Scientist: An exposed tyrosine marks the site on our target, a fasciclin domain-containing protein from Cyanobacteriota.

The target sequence is: MTRLSKLTSHCLKVAGIGFTSLLIALPVTAQSTSSQSITQIAGSNDSFDVLVSLMDHAGILEAFNGSNGKEFTVFAPTDDAFGRLSEGTIESLYKPENRETLLDVLAYHVIGGSITSDQLASGAVDSKNGLPLQVNVGQQVTINDATVRAADITANNGVIHAIDTVLIPQR

The starting minibinder, 75 residues long, is: SEELFREMRDAFLEVNFNMDDEALARRFVERFGGHVELYDRLADDLLRDEPFKYMGSFIRRILRKFARRARAAAQ

Co-folded model of the target and the binder:
């Protein structure tokens, strides 16, 4: 039996007393972050304008839309984190000559699998660019020198952890 | 009008150079957010030269955000 509640009132009631509205609820699709992909959650969050636009520019944003059956954990720098980079660095990442560098940086922010903060353990974990990330689990979780500021933003295809510093691969 | 477009362009540049100033963004949305017919023109203009020449994904994302905010405020 399908329930839908868009009319806000559908009732069988007793006259002259408080009416318990029998709401025939419309089928309810609960809108939650767990029903959305990493692409949808990051794309709808104003804190990630630079990250999402760089991923879109690099042509990899759609890889996180949930259609490929793969799960990811994304350490997502906020716009404030990008703002702490030296002047001109954000603009230079969009230049065609820096495309390989951009892809290398973006892949450094990604690990395979859906890994929540309570599943992270101190130690090295391999990123998607092949270089390790150093995880430290203490009073705060850190990834290299970045601090996780909002953990466990759960998507249908993984997890986003918001970080306060851009992760720069050392090659 | 050309005057409106120039005012809009100057205001958008000011917002981009002061990204942490939400009051500037709010004022842009209030004054220009409903003029979505000018958004493609504004993006094309900014993409002609440095520093924004290659930043189309960013510029268009910000403009779409401001259009959404303007629609929400009208409802």
């Amino acid at each position: 039996m399908t329930r839908l509640s868009k009319l806000t009132s559908h009732c069988l009631k007793v006259a002259g007393i408080g009416f318990t509205s029998l709401l025939i609820a419309l089928p309810v699709t609960a809108q939650s972050t767990s029903s959305q992909s990493i692409t949808q959650i990051a794309g709808s969050n104003d804190s990630f304008d630079v990250l999402v636009s760089l991923m879109d520019h690099a042509g990899i944003l759609e890889a996180f839309n949930g259609s490929n059956g793969k799960e990811f954990t994304v350490f997502a720098p906020t716009d404030d984190a990008f703002g702490r980079l030296s002047e001109g660095t954000i603009e230079s990442l969009y230049k065609p000559e820096n495309r390989e560098t951009l892809l290398d940086v973006l892949a450094y922010h990604v690990i395979g699998g859906s890994i929540t903060s309570d599943q992270l353990a101190s130690g090295a974990v391999d990123s998607k660019n092949g270089l390790p990330l150093q995880v430290n689990v203490g009073q705060q979780v850190t990834i290299n020198d970045a601090t996780v500021r909002a953990a466990d933003i759960t998507a249908n295809n993984g997890v986003i952890h918001a970080i306060d510093t851009v992760l720069i691969p050392q090659r | 009008s050309e005057e409106l477009f120039r005012e809009m362009r100057d205001a958008f540049l000011e917002v981009n150079f002061n990204m942490d100033d939400e009051a500037l963004a709010r004022r842009f949305v209030e004054r220009f957010g409903g003029h979505v017919e000018l958004y493609d023109r504004l993006a094309d203009d900014l993409l002609r030269d440095e520093p924004f020449k290659y930043m189309g994904s960013f510029i268009r994302r910000i403009l779409r955000k401001f259009a959404r905010r303007a629609r929400a405020a009208a409802q």

How do they meet?

Colleague: That tyrosine, target Y94, lies against binder Y54 and M55 in a loop and F58 in helix 4. Further along that helix, binder R61, K65 and R69 face target D49 and D46. Every structure and change in binding here is computed, not measured.

Scientist: Should I prioritize F58->W when choosing which binders to make?

Colleague: No, predicted binding falls sharply. Binder F58 rests against target S53 and Y94, whereas the tryptophan variant has no reliable bound arrangement. The larger ring probably does not fit, so we keep the starting design.

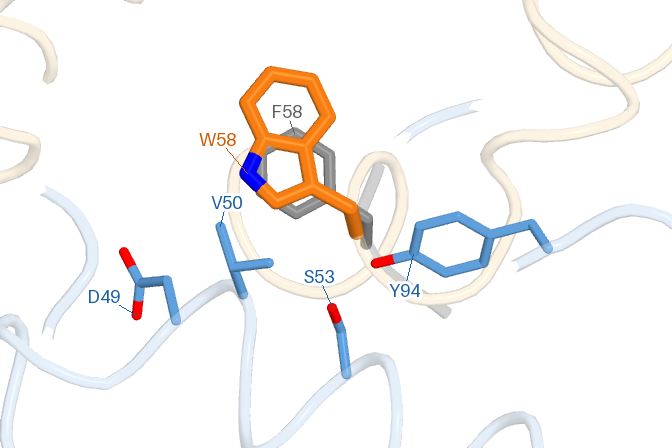
F58->W is overlaid on the earlier pose, with the old side chain gray, the new one orange, and target D49, V50, S53 and Y94 blue. In every panel, a dashed line is a polar contact in that particular model; the discussion ignores those that don't recur across predictions.

Scientist: Does G34->E make it bind the target better?

Colleague: No, it is predicted to bind far worse, with no convincing placement on the target. Binder G34 sits in a loop without steady target contact, so contacts don't explain this. The loop may need a backbone shape that glycine adopts more easily.

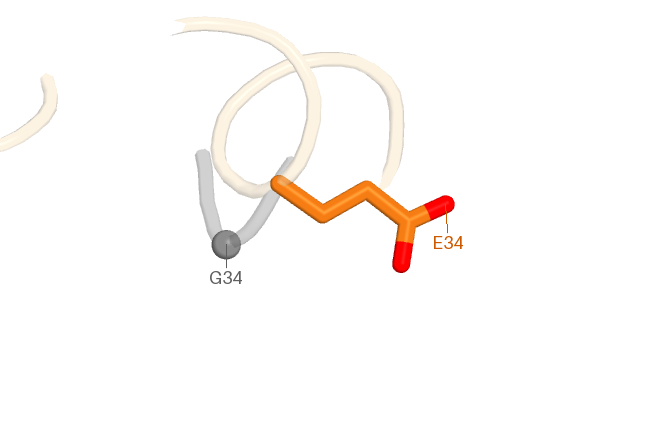
G34->E is overlaid on the earlier pose, with no target residue close enough to draw.

Scientist: Could D20->G cost the binder some of its grip?

Colleague: No, the modelled grip tightens. Binder D20, in a loop, has no lasting target contact. The glycine just grazes target D80, and neighbouring binder M19 now reaches target V50. Added flexibility, or less negative charge near D80, may let the loop settle closer. This becomes the best design so far.

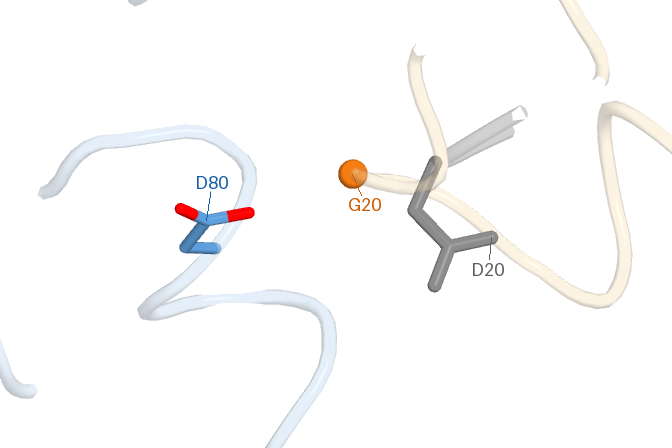
D20->G is shown beside target D80.

Scientist: Does K53->P leave binding intact?

Colleague: No, it severely impairs predicted binding, and the complex becomes uncertain. Binder K53 makes no steady contact itself, but proline restricts the backbone and could distort the loop that presents binder Y54 and M55. The lysine stays.

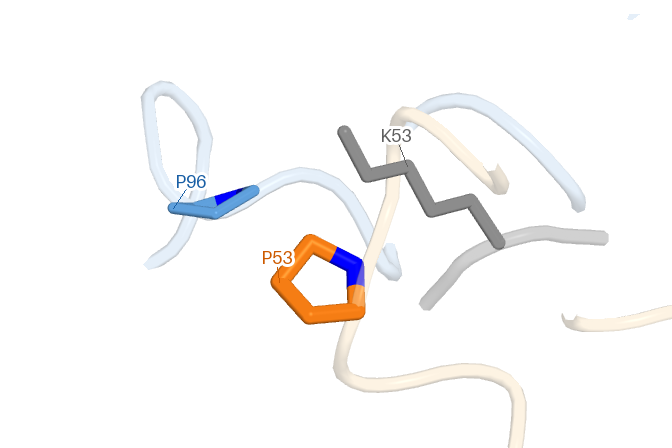
K53->P is overlaid on the earlier pose near target P96.

Scientist: True or false: the F58->L variant binds less tightly than the best design so far.

Colleague: False; it is predicted to bind much more tightly. In the current design, binder F58 touches target V50, S53 and Y94. Leucine keeps these, adds target D49 and makes a backbone hydrogen bond to S53. Binder S57 trades its packing against target S53 and D56 for a hydrogen bond to S53, while binder I62 leaves target D49. A smaller hydrophobic side chain seems to seat the helix better, which also fits the tryptophan result. We carry F58->L forward with D20->G.

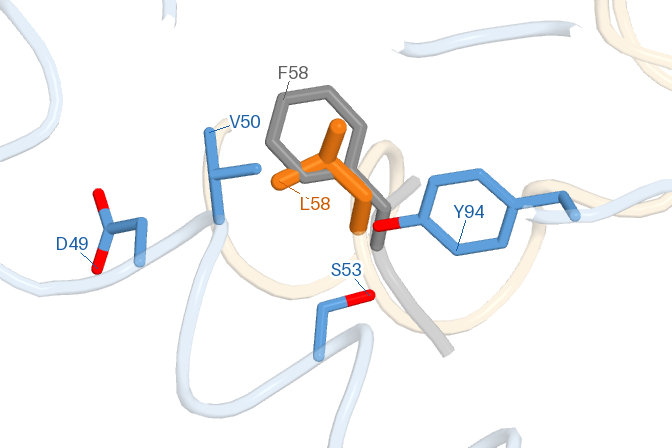
F58->L is shown among target D49, V50, S53 and Y94.

Scientist: Should R61->L be a priority to make?

Colleague: No, computed binding drops steeply. Binder R61 forms a salt bridge with target D49, hydrogen-bonds to the backbone of G43 and lies against V52. Leucine only touches D49. Binder K65 rearranges and gains a salt bridge to target D46, but binder R68 and R69 lose theirs. This spot appears to need arginine's charge and reach, and we keep it.

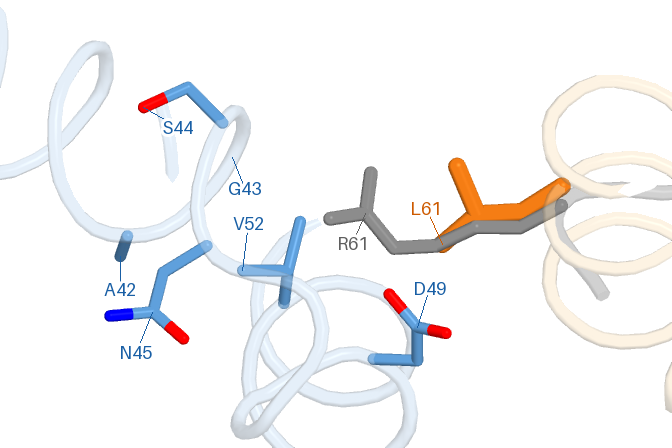
R61->L is shown with target G43, N45, D49 and V52.

Scientist: Does Y54->Q improve binding?

Colleague: No, predicted binding is weaker. Binder Y54 spans target Y94, K95 and P96, and glutamine loses the K95 contact. A broad aromatic ring probably covers this surface better, so the tyrosine remains.

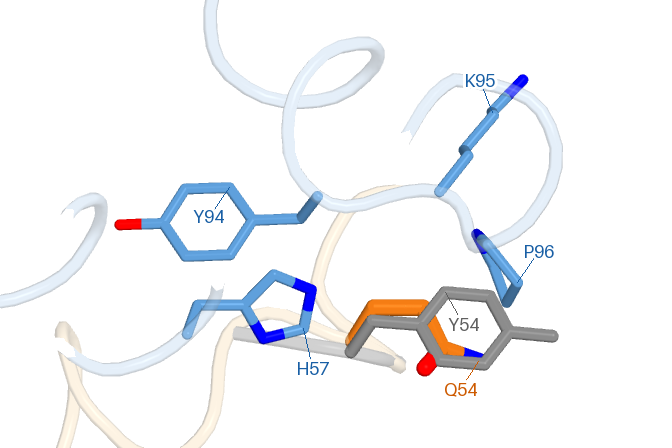
Y54->Q is shown with target H57, Y94, K95 and P96.

Scientist: Could R61->F loosen the grip?

Colleague: Yes, the predicted grip loosens greatly, and no dependable complex emerges. Phenylalanine can supply neither the salt bridge to target D49 nor the hydrogen bond to target G43. As with leucine, hydrophobic bulk seems a poor substitute.

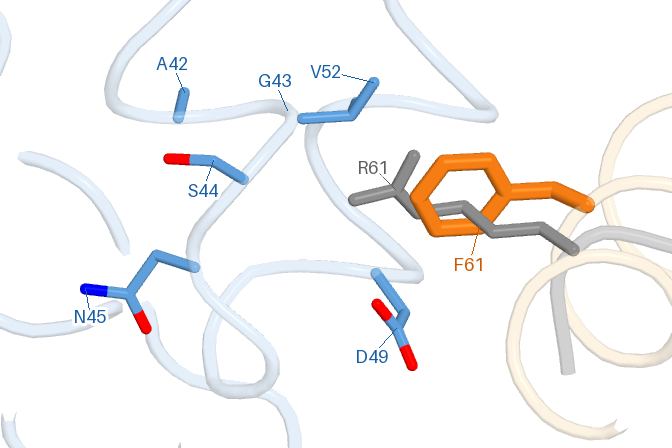
R61->F is overlaid on the earlier pose near target G43, D49 and V52.

Scientist: Is binding preserved with P51->R?

Colleague: Yes, and it is predicted to improve. Binder P51, in a loop, rests on target E91. Arginine only brushes E91, but binder F52 now settles against it. No salt bridge appears, so the benefit may come from a freer loop or general charge attraction. The mutation joins the best design so far.

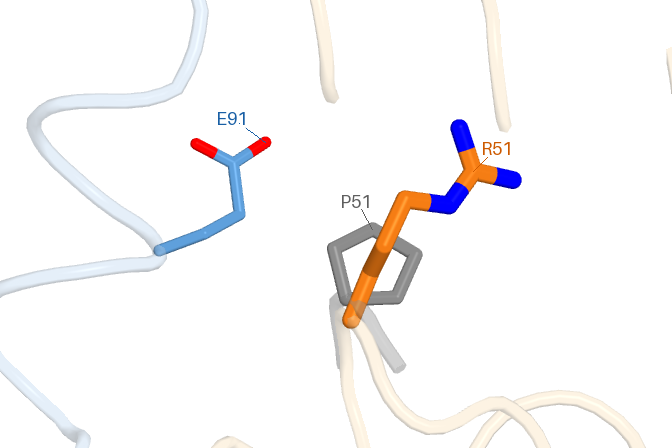
P51->R is shown beside target E91.

Scientist: True or false: L58->F binds less tightly than the best design so far.

Colleague: True, predicted binding is far weaker. Phenylalanine touches the same target residues as leucine, while binder I62 regains target D49 and binder R61 stops packing against target G43. Those small shifts hardly explain so large a loss, but the result again suggests the ring is too bulky. Leucine stays.

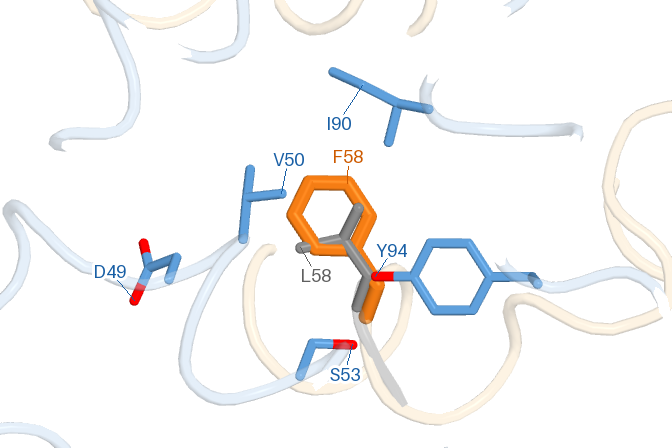
L58->F is shown among target D49, V50, S53, I90 and Y94.

Scientist: Should I put M19->I ahead of other variants?

Colleague: There is no particular reason to; expected binding is about the same. Binder M19 touches target V50, D79 and I90, whereas isoleucine touches V50 and F82. Either hydrophobic side chain seems to serve, and we retain methionine.

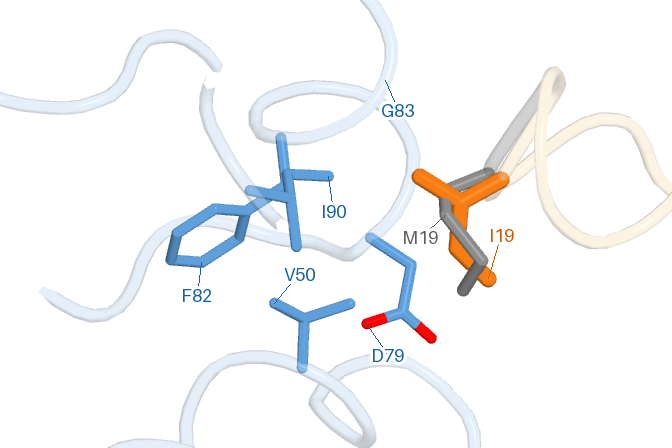
M19->I is shown with target V50, D79, F82, G83 and I90.

Scientist: Does F17->Y make it bind better?

Colleague: No, predicted binding stays about level. Binder F17, in helix 1, skims target E91, while tyrosine lies against target E87. The new contact brings no evident advantage, so the mutation is not kept.

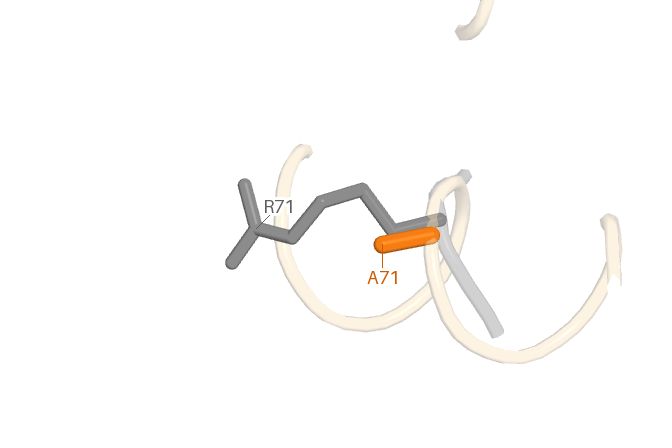
F17->Y is shown with target E87 and E91.

Scientist: Could R71->A cost some grip?

Colleague: No, the modelled grip stays much as before. Binder position 71 is on helix 4, but neither arginine nor alanine there steadily contacts the target, which probably explains the indifference. We leave it as arginine.

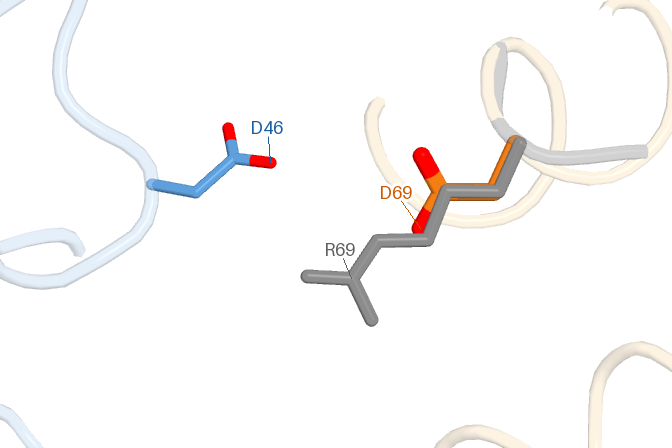
R71->A is shown with no target residue close enough to draw.

Scientist: Does R69->D leave binding intact?

Colleague: No, predicted binding is badly impaired. Binder R69 forms a salt bridge with target D46, and the aspartate variant cannot be placed reliably. Setting one negative charge opposite another likely turns attraction into repulsion. R69 stays.

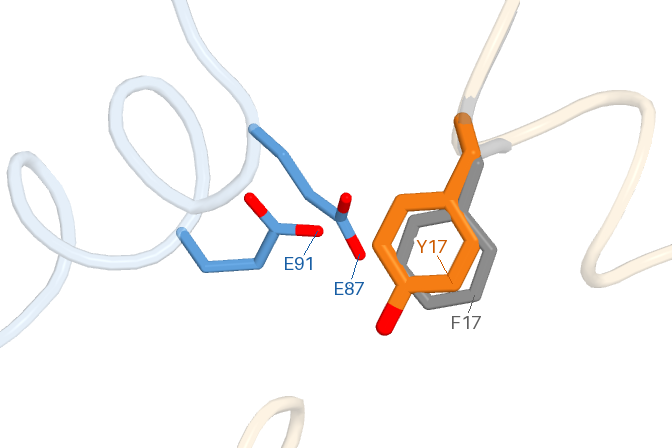
R69->D is overlaid on the earlier pose beside target D46.

Scientist: True or false: the S57->T variant binds less tightly than the best design so far.

Colleague: False; computed binding is roughly equal. Binder S57 hydrogen-bonds to target S53. Threonine keeps that bond, adds one to the same residue's backbone and nestles against target S53, D56 and H57. Extra contacts need not mean better binding, and we keep serine.

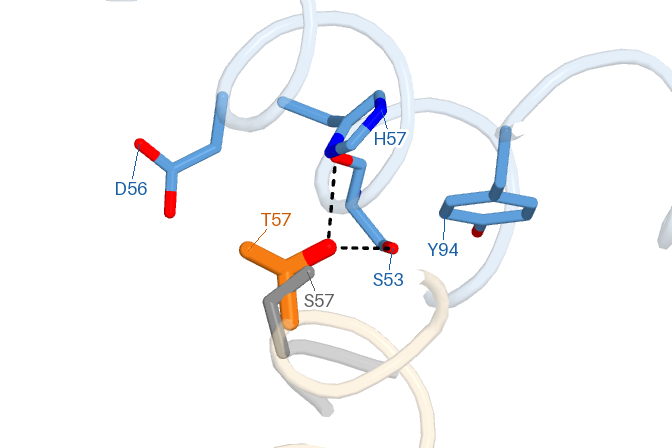
S57->T is shown with target S53, D56, H57 and Y94.

Scientist: Which design comes out best overall?

Colleague: The one combining D20->G, F58->L and P51->R. It is predicted to bind far better than the start, with a confidently modelled interface.

Its sequence is: SEELFREMRDAFLEVNFNMGDEALARRFVERFGGHVELYDRLADDLLRDERFKYMGSLIRRILRKFARRARAAAQ

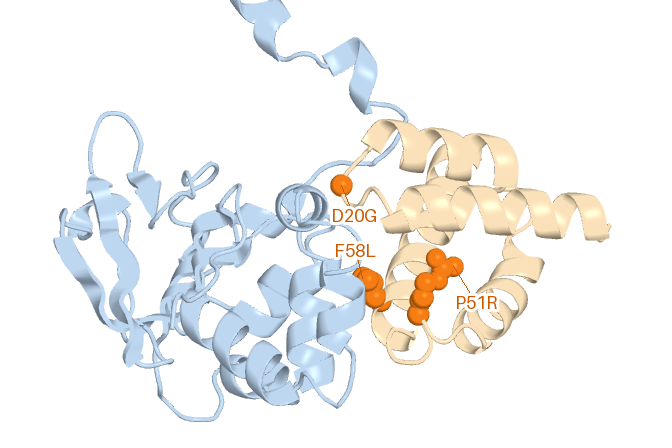
The whole final complex has the target pale blue, the binder pale orange and the side chains that differ from the start as orange spheres.

Scientist: So what does this target want from a binder?

Colleague: The predictions favor a helix that pairs compact hydrophobic packing with positive charge. Leucine suits binder position 58, against target D49, V50, S53 and Y94, with serine or threonine at 57 bonding to target S53. Binder position 61 needs arginine to reach target D49 and the G43 backbone, while binder K65, R68 and R69 complement the acidic patch of target D49 and D46.

In the binder's loops, they favor aromatic Y54 across target Y94 to P96, F52 and M55 by target E91, and methionine or isoleucine at binder position 19 against target V50. Binder G20 and R51 help, apparently by positioning their neighbours.

They argue against aromatic rings at binder position 58, hydrophobic replacements at 61, negative charge at 69 and glutamine at 54. They also disfavor proline at 53 and glutamate at 34, so even loop residues that make no steady target contact deserve care.